Side-chain replacements in a minibinder against RpfG

The starting design is a 68-residue minibinder that lays its second and third helices, and the loop between them, across a helical face of the cyclic di-GMP phosphodiesterase response regulator RpfG from Pelotomaculum.

Target sequence: MLNEINKLMIALNNYDFEIYRHSISVSYIACRIAYHLGLQDKDISIITNAALLHDIGKVKIDKSILSKKEQLTGREWSIIKRHPESGVVMLKPYSWAKELLVLILYHHERWDGKGYFGVEANDIPLGARIIAVADAFDAMRTSRPYKKGKAWDESLSEIEKNSGMQFDPYLTERIIRLAYLIF

Starting binder: MTELEKEIQKLIKEAEELAKKPKTKKNMAKLAELVFKVTVLQMAAVHTPYEKMDGYQYAMDILADYKK

The two are predicted to dock like this:
């Protein structure tokens, strides 16, 4: 397992350093969320590994699309939106990845059902809901060519503002209360 | 210093030494592997006094500078 995950993470770094850095950061944040919510060690491990690999499917996308500084076309967006499915296809051969697949597939689902697949509320696995918060926090903290990253407290405020819409409101309430331990 | 913290420091020192070497695909891959290993050990330490160590971030900064 760890040897195979390591090889996949090295491949991700070779593809794009920022996606590698982002994946490491999201795995750490998701791990801390799961731990401070009191999840069992098995579930923490599943969520952590799914977070590490949540963007692995992006290695199948033409880098010119991901590196584009201009606004993406609808076609280019549809190509990017397939990375959860591409990640599942890449990981399906590994027996150890079986429990990660649903979390990777649904990590862009929204509590309000307006995500990639329209899965809503409690039909989204808890681990995918945790990864969604971790992913958004790192993304907000990270500067891009056209957008400066947000401060720590601004990032938490945005997560709180999107409670009940993008994010699970019950999960968000606990994460905000525990923010100094998590982040 | 716990055994986990000692291993993390050992890996960080290994990353520092590797970063002094010529930029090759082999050295780049090994440096990324060291960052990954530090991260795994830090997550294993989540319920210890070292739970908010910034060791993985320091190792990531080494890799970031090395890629430049």

On binder helix 2, F36 sits among target I5, N6, M9 and L52, while helix 3 covers target F17, Y20, R21, I24 and Y28. The binder loop reaches target R32, Y35, Y180 and L181.

All structures are computed, and each effect comes from comparing predicted interfaces, with nothing measured. Each candidate is judged against the parent sequence, meaning the best design so far. Replacements always refer to the binder.

F36L gives a large predicted loss. The phenylalanine touches target I5, N6, M9 and L52, whereas the leucine version cannot be placed reliably. Leucine is still hydrophobic, but probably lacks the reach and flat surface this patch needs.

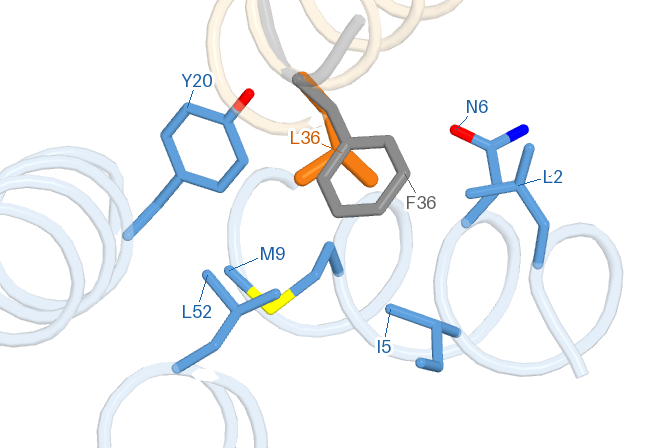
Binder F36L beside target L2, I5, N6, M9, Y20 and L52, with the old side chain gray, the new one orange and target residues blue. Here and below, any dashes link polar atoms that lie close in one sampled model; some don't hold up in repeat predictions, and the text doesn't count them.

Y56R/M60L ranks far worse, and its docking is uncertain. In the parent sequence, Y56 lies against target I24 and Y28, and M60 spans target F17, Y20, R21 and I24. Putting a charge in place of a packed ring may be costly, although the two effects cannot be separated.

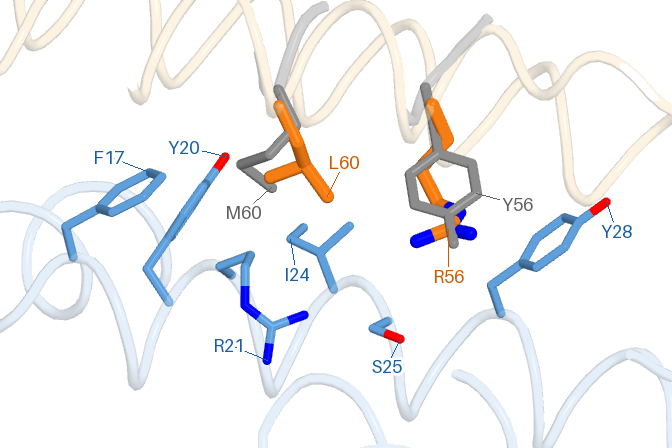
Y56R and M60L with target F17, Y20, R21, I24, S25 and Y28.

With M43R/A64Y, the modelled interface deteriorates sharply, leaving no dependable arrangement. Binder M43 normally nestles among target S27, Y28, C31 and T48, and binder A64 meets target F17. A partly buried charge or crowding by the new ring could each be responsible.

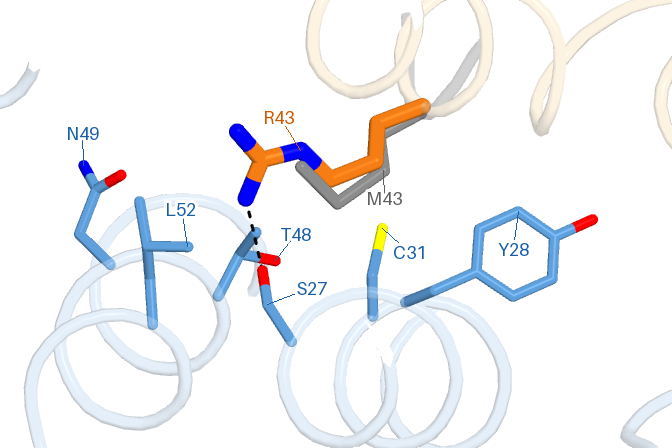
M43R amid target S27, Y28, C31, T48, N49 and L52.

The predicted effect of H47E is strongly negative. The loop histidine rests on target Y35, and glutamate is plausibly a poor substitute against an aromatic ring. There is no trustworthy complex in which to check that idea.

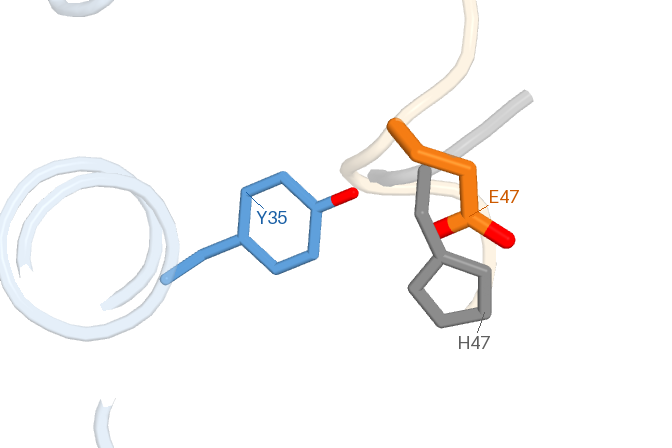
H47E next to target Y35.

A29R/M53R is predicted to weaken binding greatly. Binder A29 and M53 only graze target I10 and Y28, respectively, yet the candidate finds no convincing placement. Such light contacts do not explain the loss.

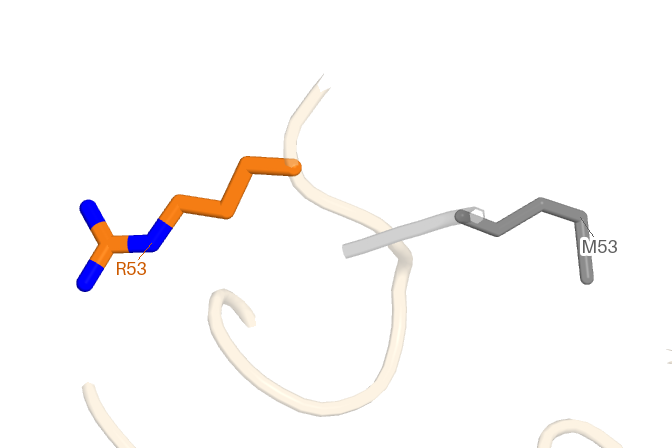
M53R, with the candidate superimposed on the parent's pose and no target residue near enough to draw.

F36Y/M60L ranks better and becomes the parent sequence. Binder Y36 keeps target I5, N6 and L52 but loses M9, while binder L60 keeps target Y20, R21 and I24 but loses F17. Elsewhere, binder A29 settles against target I10, binder E33 loses its hydrogen bond to target N6, and binder H47 leaves target Y35.

Tyrosine preserves the ring that leucine lacks at 36, which may be why it fits, but the contacts do not clearly explain the gain, and neither replacement is isolated. Tolerance of L60 here casts suspicion on Y56R in the earlier pair.

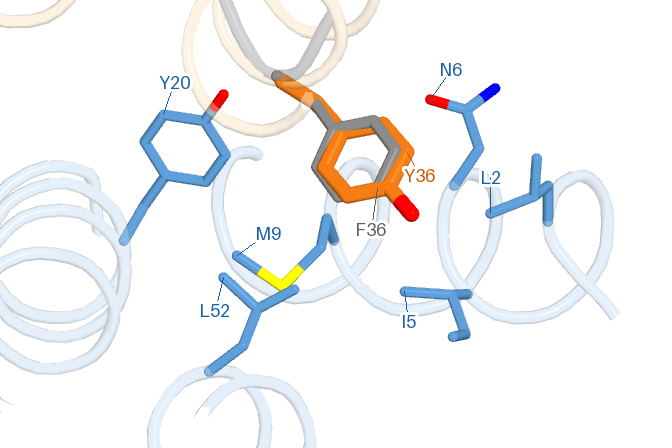
F36Y among target L2, I5, N6, M9, Y20 and L52.

L63G brings a large predicted loss, with no reliable docking. Glycine removes the side chain that covers target F17 and Y20, and its flexibility may also destabilize binder helix 3.

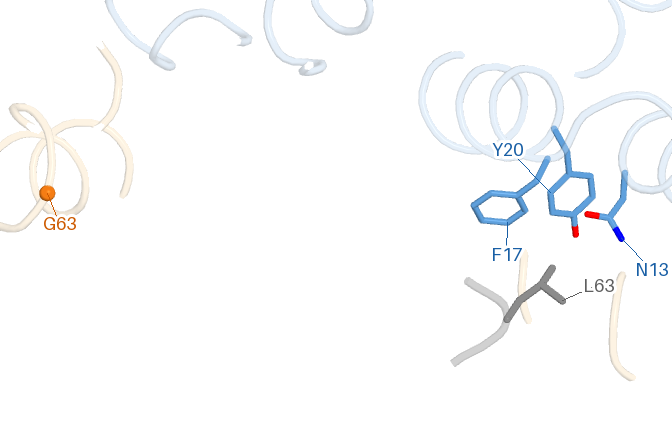
L63G, overlaid on the parent's pose, with target N13, F17 and Y20.

With A29D, the modelled interface improves, and the replacement is carried forward. Aspartate retains alanine's contact with target I10 and adds a hydrogen bond to target N14, while binder H47 returns to target Y35. A short carboxylate is a good acceptor for an asparagine amide, so the new bond is a likely contributor.

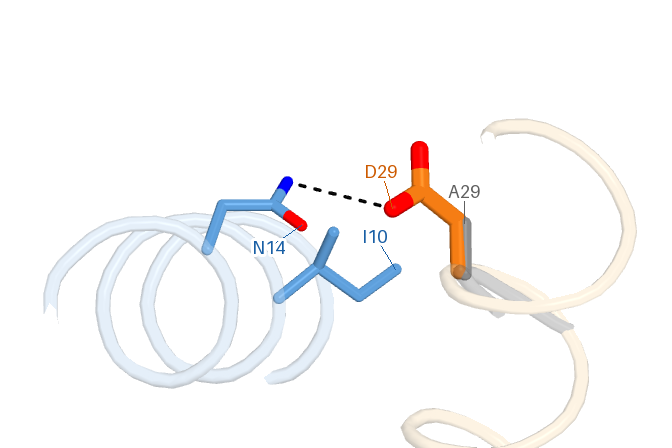
A29D beside target I10 and N14.

K25Q/V35I ranks worse. Binder Q25 hydrogen-bonds to target N14, which the lysine only brushes, and binder I35 meets target Y20 just as valine does. Binder Y56 also picks up target S25. These contacts leave the loss unexplained, and show that an added hydrogen bond does not guarantee a predicted gain.

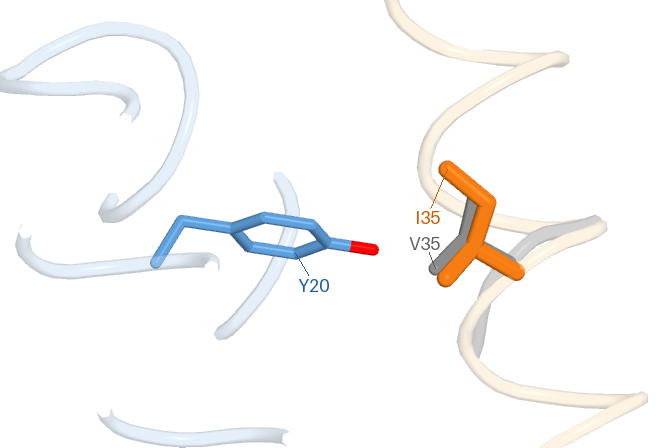
V35I against target Y20.

E33H is predicted to weaken binding substantially. Histidine keeps glutamate's contact with target N6 and adds a hydrogen bond to it, but binder K52 loses target L181. The missing negative charge or a shift in seating might outweigh the new bond.

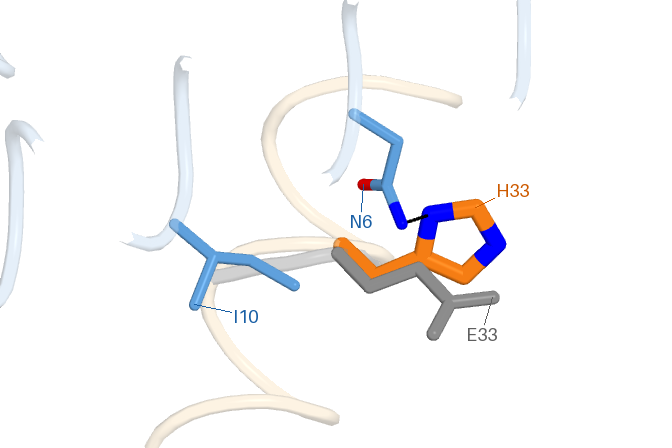
E33H near target N6 and I10.

For A32L/K52I, the predicted effect is strongly negative. Binder A32 sits against target N13 and Y20, with a backbone hydrogen bond to the latter. Leucine adds target I10 but loses that bond. Binder I52 makes no lasting contact, giving up lysine's packing with target R32 and L181 and its bonds to the target backbone at Y180 and F183.

Although binder Y36 gains target L2, binder D29 loses target I10 and N14, and binder V35 loses target Y20. Extra bulk may displace helix 2 while the loop loses an anchor, and either could dominate.

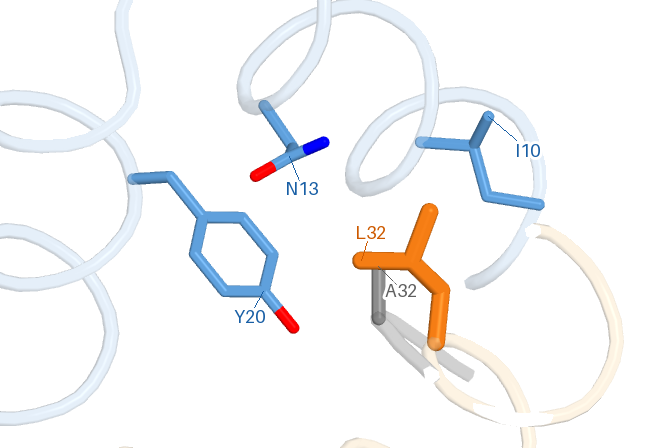
A32L with target I10, N13 and Y20.

T39D makes the modelled interface deteriorate markedly. Aspartate still touches target I24 and gains a hydrogen bond to target S27. Binder M53 adds a backbone bond to target Y28, and binder Y56 reaches target S25. Stripping water from a carboxylate beside a hydrophobic residue probably costs more than these contacts repay.

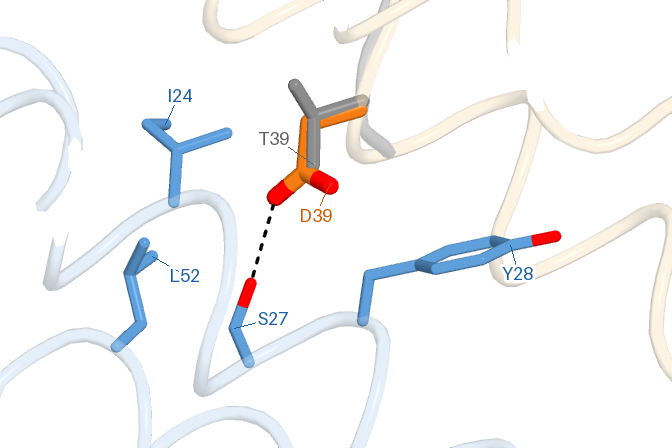
T39D among target I24, S27, Y28 and L52.

D54E/G55L ranks far worse and cannot be docked with confidence. Neither original residue holds a stable contact with the target, so the cause may be internal. Glycine near the start of binder helix 3 could permit a turn or close packing that leucine disrupts.

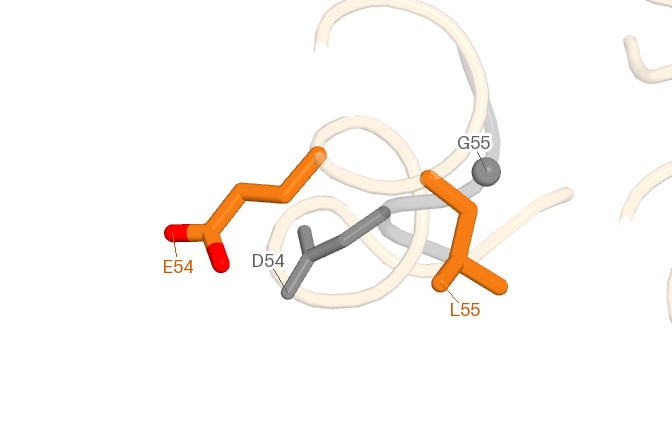
D54E and G55L, with no target residue within drawing range.

E33A/L63F produces a large predicted loss. Binder A33 only skims target N6 and I10, where glutamate rests against N6. Binder F63 keeps leucine's contacts with target F17 and Y20 and adds N13. Lost packing at 33 and an awkward ring at 63 are both possible causes.

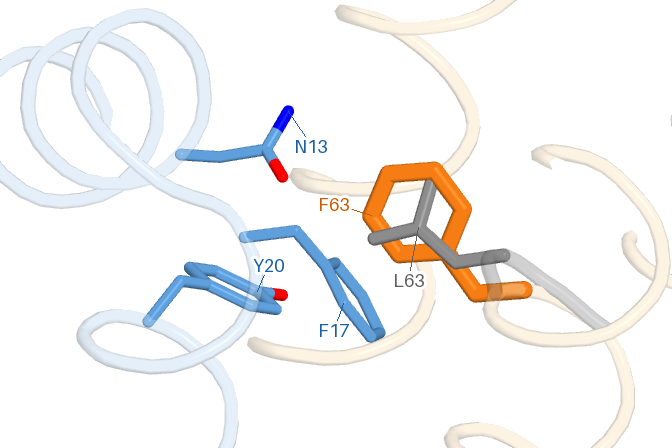
L63F beside target N13, F17 and Y20.

M43V/K67R is predicted to strengthen binding, and both replacements enter the parent sequence. Binder V43 keeps target C31 and T48 while releasing S27 and Y28. Binder R67 stays against target F17 and adds hydrogen bonds to the side chain and backbone of target N13, a job suited to arginine's several donors.

Binder E51 also gains backbone hydrogen bonds with target Y28 and R32, plus a salt bridge to R32. The smaller valine may let the loop approach, but neither replacement can be credited alone.

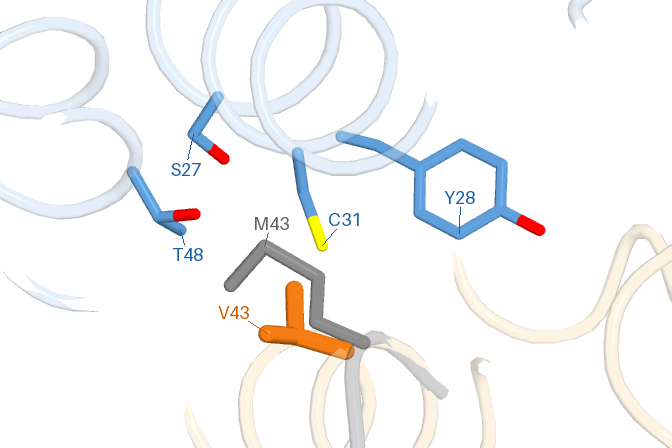
M43V with target S27, Y28, C31 and T48.

L60Y ranks worse. Tyrosine keeps target R21 and I24 and hydrogen-bonds to R21, but loses leucine's contact with target Y20. Binder V46 gains target R32, while binder E51 loses its backbone bonds and salt bridge. The larger ring may shift the binder enough to disturb the loop.

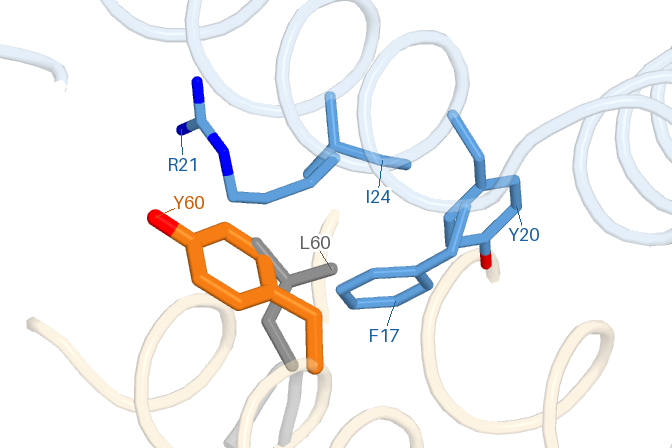
L60Y near target F17, Y20, R21 and I24.

The best design overall carries A29D/F36Y/M43V/M60L/K67R. It ranks far better than the start, and its interface is predicted with confidence.

Final binder: MTELEKEIQKLIKEAEELAKKPKTKKNMDKLAELVYKVTVLQVAAVHTPYEKMDGYQYALDILADYRK

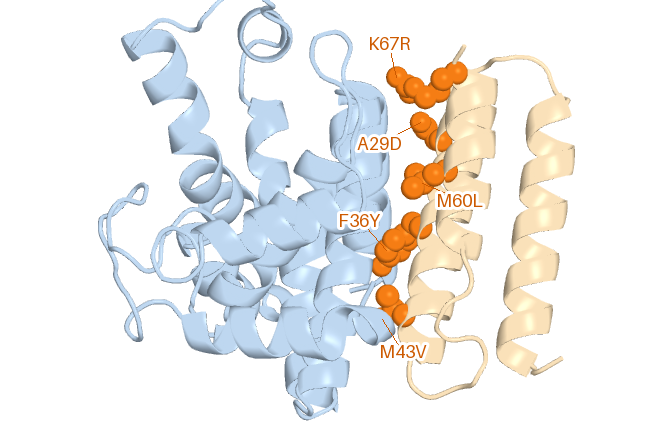
The whole final complex, with the target pale blue, the binder pale orange and side chains that differ from the start as orange spheres.

Against this target, the predictions favor an uncharged centre. On the binder, that means an aromatic ring at 36 against target I5 and L52, tyrosine at 56 against target I24 and Y28, and leucines at 60 and 63 around target Y20. Compact side chains at binder 32, 39 and 43 complete that surface, though the evidence for 32, 43 and 56 comes only from paired replacements.

Around the edge, they favor matched polar partners: binder D29 with target N14, binder R67 with target N13, and binder E51 with target R32, with binder E33, H47 and K52 retained. They argue against losing the ring at 36, stripping the side chain at 63, placing an acid at 39 or 47, or enlarging 60 to tyrosine. An extra hydrogen bond appears useful only when the surrounding packing and charge suit it.